Biochemist: The target is a virulence factor domain-containing protein from Chloroflexota, possibly just one domain of it.

Target sequence: MTINIRIMYWKEIPLQVEGVEGSNRNSFTLDSRFQEAADAIAMFDGSYGSDAYLDGFQWKEHGTFEGDLDTVVNLKLKEINERMPENFVSILRDLIKKNKRNPSPGSIDYLWNENG

Starting nanobody, numbered sequentially: QVQLVETGGGLVQAGGSLRLSCAASGNNISDFIFGWFRQAPGKQRELVAAIAFPKFTKYADSVKGRFTISRDNTKGSVYLQMNSLKPEDTAVYYCAAKEASRRISSGHYWGRGTQVTVSS

Co-folded model of the target and the binder:
Amino acid sequence: MTINIRIMYWKEIPLQVEGVEGSNRNSFTLDSRFQEAADAIAMFDGSYGSDAYLDGFQWKEHGTFEGDLDTVVNLKLKEINERMPENFVSILRDLIKKNKRNPSPGSIDYLWNENG
Amino acid sequence: QVQLVETGGGLVQAGGSLRLSCAASGNNISDFIFGWFRQAPGKQRELVAAIAFPKFTKYADSVKGRFTISRDNTKGSVYLQMNSLKPEDTAVYYCAAKEASRRISSGHYWGRGTQVTVSS
Repeated sequence: MTINIRIMYWKEIPLQVEGVEGSNRNSFTLDSRFQEAADAIAMFDGSYGSDAYLDGFQWKEHGTFEGDLDTVVNLKLKEINERMPENFVSILRDLIKKNKRNPSPGSIDYLWNENG
Repeated sequence: QVQLVETGGGLVQAGGSLRLSCAASGNNISDFIFGWFRQAPGKQRELVAAIAFPKFTKYADSVKGRFTISRDNTKGSVYLQMNSLKPEDTAVYYCAAKEASRRISSGHYWGRGTQVTVSS
């Protein structure tokens, strides 16, 4: 069965993985450290507590995968949770300080997505 | 197009509770991110709580542990349960929605607001 995966981001930080198979959907939130990261970066970049915080949420299509809906979603969830470096917030802060940040969904996926 | 209508505001004594409701009508409500904002006289509007999906919520530090945001996509409703209210929570509360399209960010949709007054 073909499963479409999309990821909810806050700016470049992934937050939730959703799989879609026809009318069936299943979604799971990533580990709490991802929401904590979004909060930390929002405080650092000045968007905390403002309209800009809400503007940062965006779905991005990730790809299609073969398999069972629940299995595909849970494997992607596990991949992101385990492979995102524990220090990725520090990496982001450094990019911001160097004026090299790209706040778009997917821009830091290279930190966890080895196939790219 | 999304329309947002807030209800549940009112006058309450400090330590009391209120439940705000936001009725969201429009297409594809499940793809929207919702938030509650508040604005007291003479102050900037601030985010109180946001919900992207049932288990992904964010709260202002000043309301953590006291307020709970939730959503019911079947009813098209967003709620803010407000407990242990303080006079500092007095404000007009606004429901806001953003369509989380993958590549297009549009502006927010806003309700008209509902007044919450917490007396000492």

Structural biologist: All the structures and binding outcomes here are computed, not measured.

Biochemist: How does the nanobody take A52G and F56Y in CDR2, with R102G in CDR3?

Structural biologist: Predicted binding is weaker. In the parent, our best design so far, Ala52 rests on target Phe57, Phe56 on target Leu15, Gln35 and Phe57, and Arg102 on target Glu61. The variant has no reliable placement, so its contacts are unknown, though glycines remove packing surface and can loosen loops.

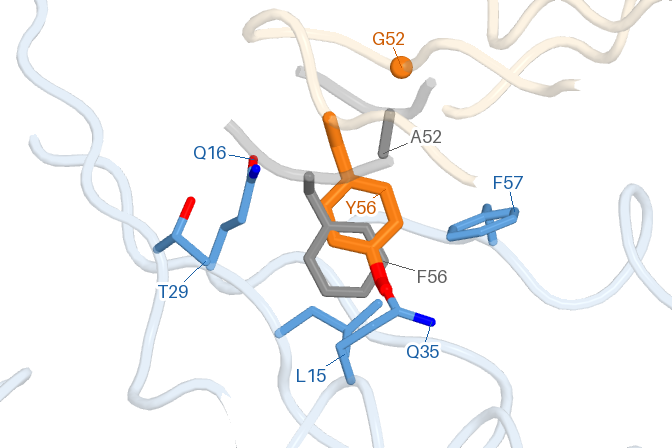
F56Y and A52G near target Leu15, Gln35 and Phe57, with old side chains gray, new ones orange and target residues blue. Dashes in these pictures mark polar contacts in a single prediction; a bond that most other predictions lack is treated as absent in the text.

Biochemist: And F56Y alone?

Structural biologist: It ranks about level, so we keep the parent. Tyrosine covers the same target residues, and its hydroxyl seems tolerated. That points to the glycine swaps, or the combination, for the previous setback.

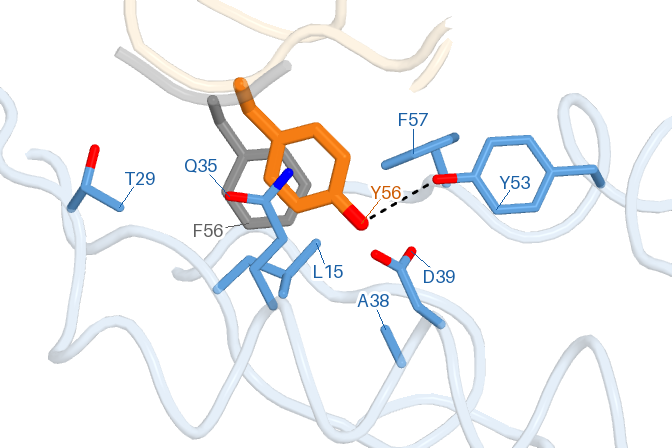
F56Y beside target Leu15, Gln35 and Phe57.

Biochemist: What about enlarging position 52 with A52L?

Structural biologist: Predicted binding hardly changes. Leucine meets target Phe57 as alanine does, but other contacts slip, including the backbone hydrogen bond from binder Thr57 to target Gln35. The bulk apparently adds nothing overall, and alanine stays.

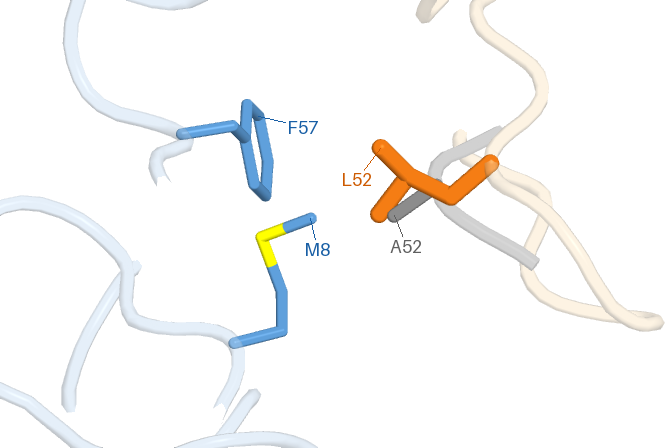
A52L with target Met8 and Phe57.

Biochemist: Take A96I, A100H and R102W, all in CDR3.

Structural biologist: The set is computed to be unfavorable. In the parent, Ala96 grazes target Leu54, Ala100 pairs backbone to backbone with target Trp59, and Arg102 lies against target Glu61. Larger side chains might crowd that pairing, but the modelled complex is too uncertain to tell.

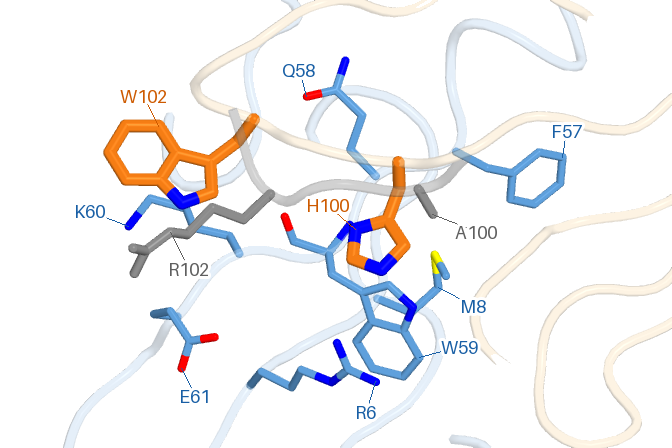
A100H and R102W around target Trp59 and Glu61.

Biochemist: How about F53D in CDR2, with S101N and R102L in CDR3?

Structural biologist: This variant ranks lower, with no dependable binding arrangement. The parent's Phe53 brushes target Met8 and Gln16, and its Ser101 brushes target Gln58 and Trp59. A charge near methionine could be costly, as could losing arginine beside target Glu61, but the effects can't be separated.

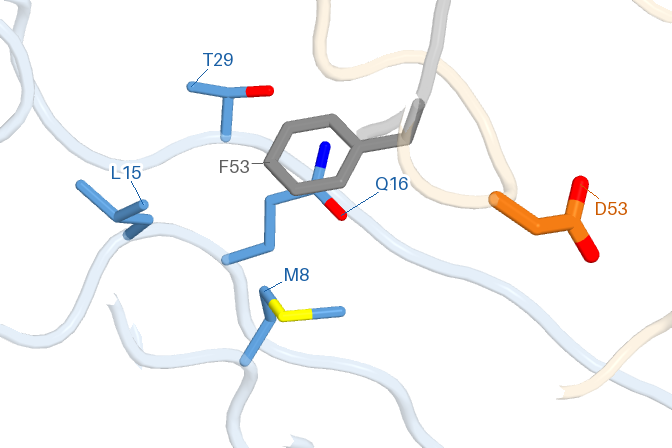
F53D near target Met8, Leu15 and Gln16.

Biochemist: What does F56I do?

Structural biologist: It is computed to be neutral and isn't kept. Isoleucine retains target Leu15 while trading target Gln35 and Phe57 for Gln16 and Thr29. This site seems to accept a nonpolar side chain without a ring.

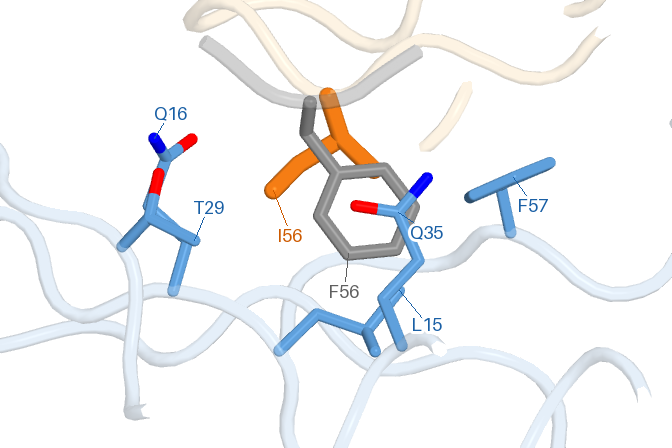
F56I among target Leu15, Gln16, Thr29 and Phe57.

Biochemist: Consider D31S in CDR1, with F53M and K58D in CDR2.

Structural biologist: The rank is much the same, so the parent stands. Ser31 loses aspartate's salt bridge to target Arg6, and Met53 makes only glancing contact. Lys58 had a salt bridge to target Asp39 and a hydrogen bond to target Tyr48; Asp58 puts like charges together but hydrogen-bonds to target Tyr53. The contacts don't explain why this costs so little.

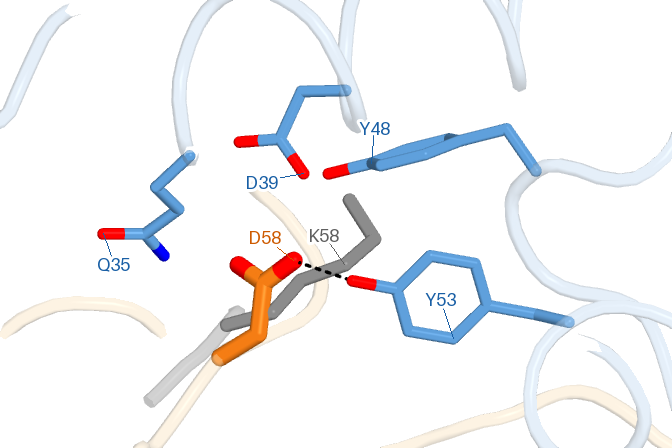
K58D with target Asp39, Tyr48 and Tyr53.

Biochemist: And F56L, with K98L and S105N in CDR3?

Structural biologist: They are expected to hurt, and no convincing complex emerges. The parent's Lys98 lies along target Leu54 and Asp55 and hydrogen-bonds to the backbone of target Phe57, which leucine's side chain cannot do. Since position 56 tolerates isoleucine and Ser105 has no stable contact, I suspect K98L, without proof.

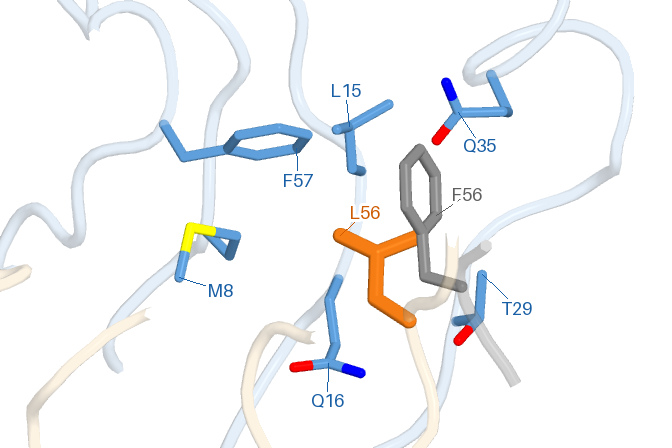
F56L near target Leu15, Gln35 and Phe57.

Biochemist: What happens with D31A, F53N and A100T?

Structural biologist: Predicted binding holds steady, and none is adopted. Ala31 gives up the bridge to target Arg6, and Thr100 only skims target Trp59. Asn53 hydrogen-bonds to target Gln16, and binder Lys55 gains bonds nearby, while binder Thr57 and Lys58 lose some. Gains and losses may cancel.

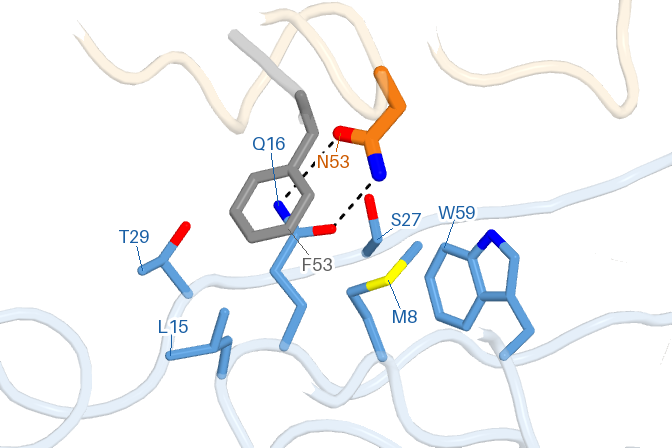
F53N near target Gln16, Ser27 and Thr29.

Biochemist: What does K58H bring?

Structural biologist: Predicted binding is stronger, making this the new parent. Histidine gives up lysine's salt bridge, but hydrogen-bonds to target Asp39 and Tyr53 while packing against target Tyr48 and Tyr53. A polar ring plausibly suits this mix of acid and aromatics better than a flexible chain.

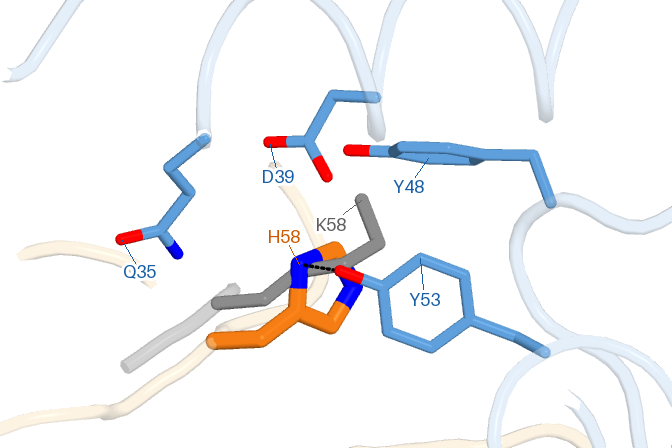
K58H among target Asp39, Tyr48 and Tyr53.

Biochemist: And a bigger ring, H58W?

Structural biologist: It ranks higher and is carried forward. Tryptophan preserves histidine's contacts and also reaches target Gln35 and Phe57. That broader coverage seems to outweigh losing the bridge from binder Asp31 to target Arg6 and bringing binder Asp61 near target Asp39.

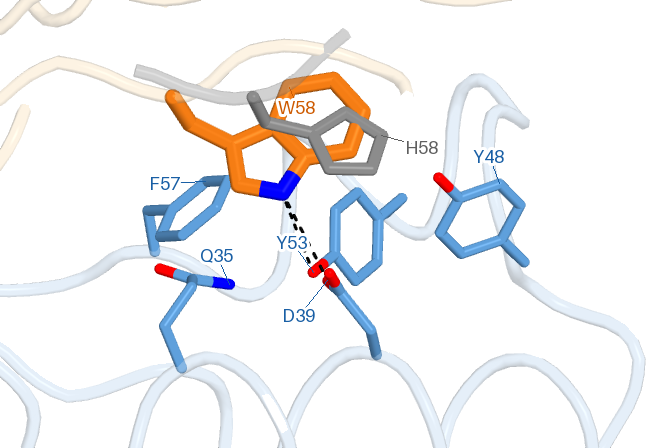
H58W with target Gln35, Asp39, Tyr48, Tyr53 and Phe57.

Biochemist: What about F56Y, W58H and S105G together?

Structural biologist: The combination is computed to be favorable and becomes the parent. Tyr56 trades target Met8 for Gln35, and His58 resumes its earlier contacts as binder Asp61 moves clear of target Asp39. Gly105 makes a backbone hydrogen bond to target Asp55, where serine had no lasting contact. Alone, F56Y was neutral and histidine ranked below tryptophan, so glycine's backbone freedom may be what helps, though nothing isolates it.

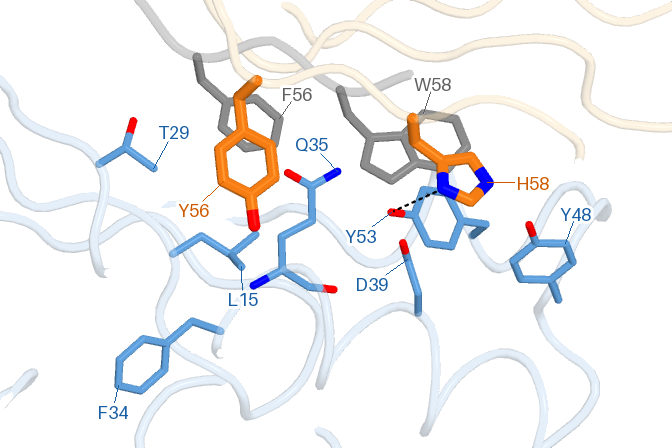
W58H and F56Y near target Leu15, Gln35, Asp39 and Tyr53.

Biochemist: How does A100T fare by itself?

Structural biologist: Predicted binding is weaker, so alanine remains. Threonine keeps the backbone pairing with target Trp59, adds a further hydrogen bond to it and packs against target Met8. Those gains don't account for the result, and this swap was tolerated earlier in other company.

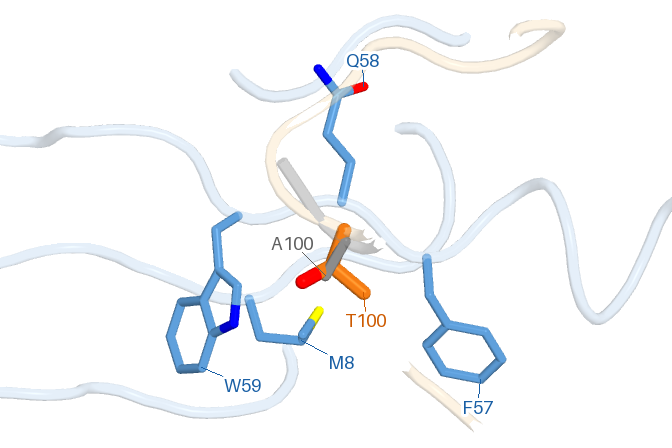
A100T beside target Met8 and Trp59.

Biochemist: Take F53D and Y56F, with I104P in CDR3.

Structural biologist: That ranks lower. Asp53 loses phenylalanine's packing on target Gln16, while Phe56 keeps tyrosine's contacts and picks up that glutamine. Ile104 lay against target Lys11 and Gly56, its backbone bonded to target Gln58; proline, which has no backbone NH, retains only light contact. Either loss could matter.

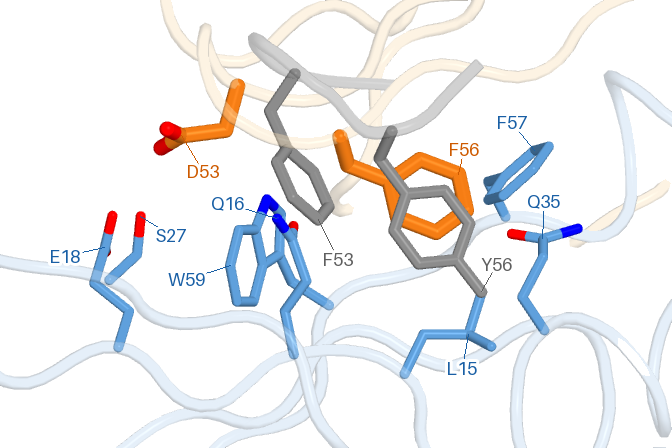
Y56F and F53D around target Leu15, Gln16 and Phe57.

Biochemist: And H108I, late in CDR3?

Structural biologist: Predicted binding is essentially unchanged, and histidine stays for now. Isoleucine drops the hydrogen bond to the backbone of target Asp51 but packs against target Asp51, Leu54 and Asp55. Covering this helix seems to serve as well as bonding to it.

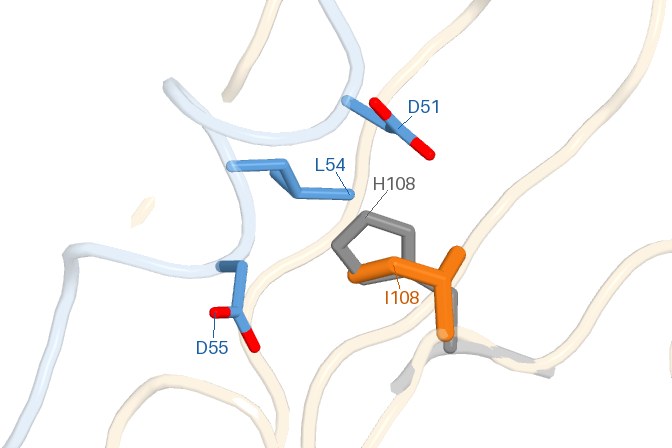
H108I against target Asp51, Leu54 and Asp55.

Biochemist: What comes of A96V, R103V and G105R in CDR3?

Structural biologist: They are expected to hurt badly. Val96 packs more fully on target Leu54, but Val103 loses arginine's light touch on target Asp55 and Gln58, and Arg105 loses glycine's bond to Asp55. Binder Lys98 also lets go of the target backbone, and Ala100 stops packing on target Trp59. The loop appears displaced, perhaps by replacing glycine, though any of the swaps could contribute.

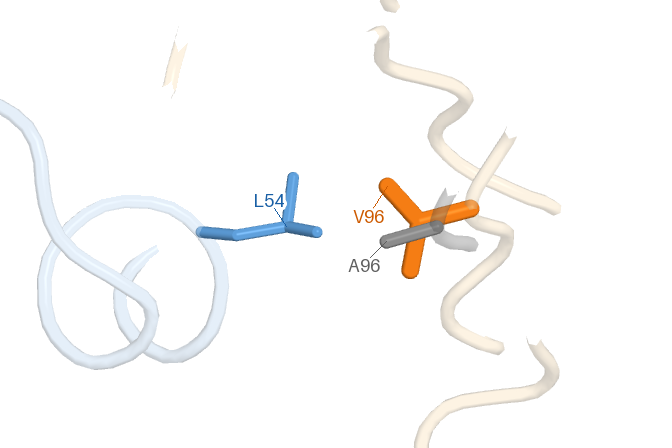
A96V next to target Leu54.

Biochemist: And D31N in CDR1?

Structural biologist: It ranks about even and isn't retained. Uncharged asparagine merely brushes target Arg6 and Trp59. The salt bridge looks dispensable, consistent with the earlier serine and alanine variants.

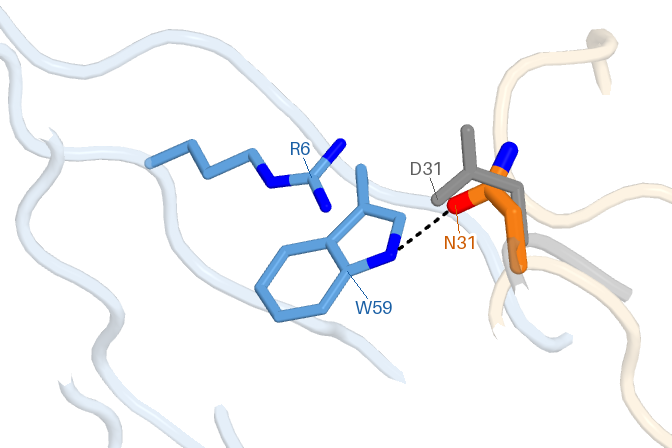
D31N near target Arg6 and Trp59.

Biochemist: How about I33T in CDR1, with F53Y and Y59K in CDR2?

Structural biologist: These are computed to be unfavorable. Thr33 keeps isoleucine's contacts with target Leu54 and Phe57, but brings a hydroxyl to a nonpolar patch. Binder Tyr53 swaps packing on target Gln16 for a backbone hydrogen bond, and Lys59 loses the backbone bond to target Tyr48. CDR3 also sheds contacts with target Gln58 and Trp59, which new CDR2 bonds apparently don't offset.

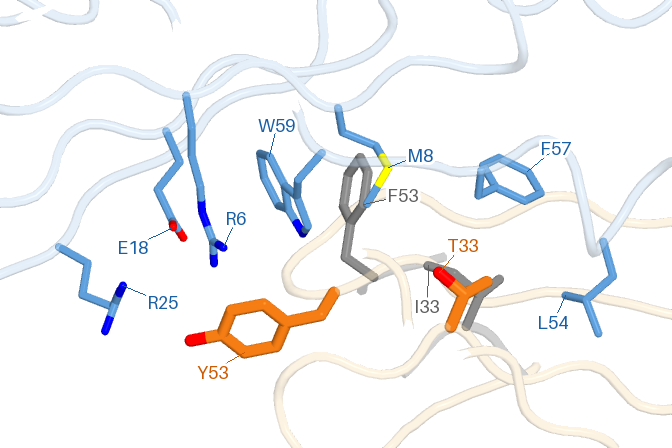
F53Y and I33T near target Met8, Leu54, Phe57 and Trp59.

Biochemist: And I33V, R103P and H108I?

Structural biologist: Predicted binding is stronger, and we keep all three. Val33 still covers target Leu54 and Phe57, Pro103 grazes target Asp55 and Gln58 as arginine did, and Ile108 retains histidine's packing without its hydrogen bond. Binder Lys98 gains a salt bridge to target Asp55 and packing on Leu54, while binder Phe53 reaches target Leu15. Proline may steady the loop; H108I alone was neutral, so the gain probably needs at least one of the others.

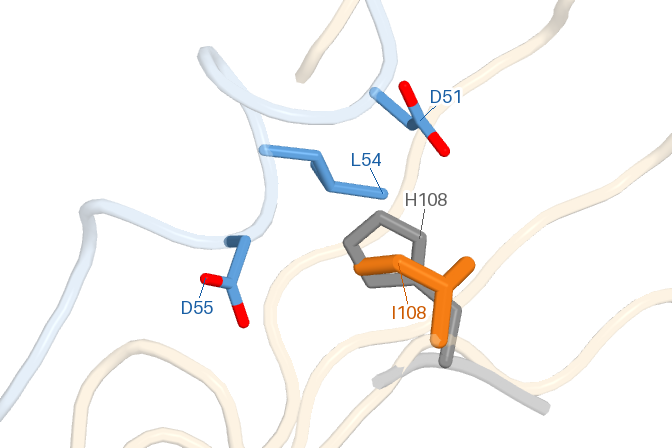
H108I with target Asp51, Leu54 and Asp55.

Biochemist: Which design comes out best overall?

Structural biologist: That last one, which ranks far above the start and has a confidently predicted interface. It carries I33V, F56Y, K58H, R103P, S105G and H108I.

Final sequence: QVQLVETGGGLVQAGGSLRLSCAASGNNISDFVFGWFRQAPGKQRELVAAIAFPKYTHYADSVKGRFTISRDNTKGSVYLQMNSLKPEDTAVYYCAAKEASRPIGSGIYWGRGTQVTVSS

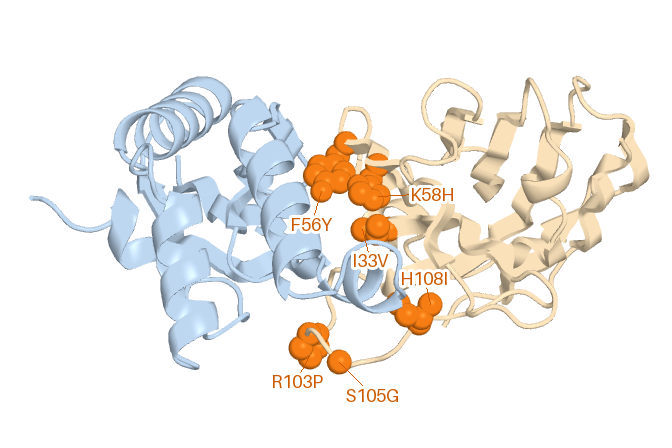
The whole final complex, with the target pale blue, the binder pale orange and side chains differing from the start as orange spheres.

Biochemist: So what does this target want from a binder?

Structural biologist: The predictions favor nonpolar cover over target Leu54 and Phe57, supplied by binder Val33, Ala52, Ile108 and framework Phe37. Binder Arg45 and Trp110 meet target Asp51, and binder Leu47 pairs with the backbone of target Gly49; those framework residues were never varied.

In CDR2, they favor a hydrogen-bonding ring at 58, histidine or tryptophan, for target Asp39, Tyr48 and Tyr53. Position 56 accepts an aromatic or isoleucine against target Leu15, with Phe53 packing nearby.

In CDR3, they favor Lys98 beside target Asp55, a small Ala100 against target Trp59, and Ile104 and Gly105 bonding through their backbones to target Gln58 and Asp55.

Avoid enlarging position 100, and be wary of Asp53, Leu98, Pro104, Arg105 or replacing Arg102, though these appeared only in combinations. The salt bridge at binder position 31 seems optional, and extra contacts alone don't guarantee stronger predicted binding.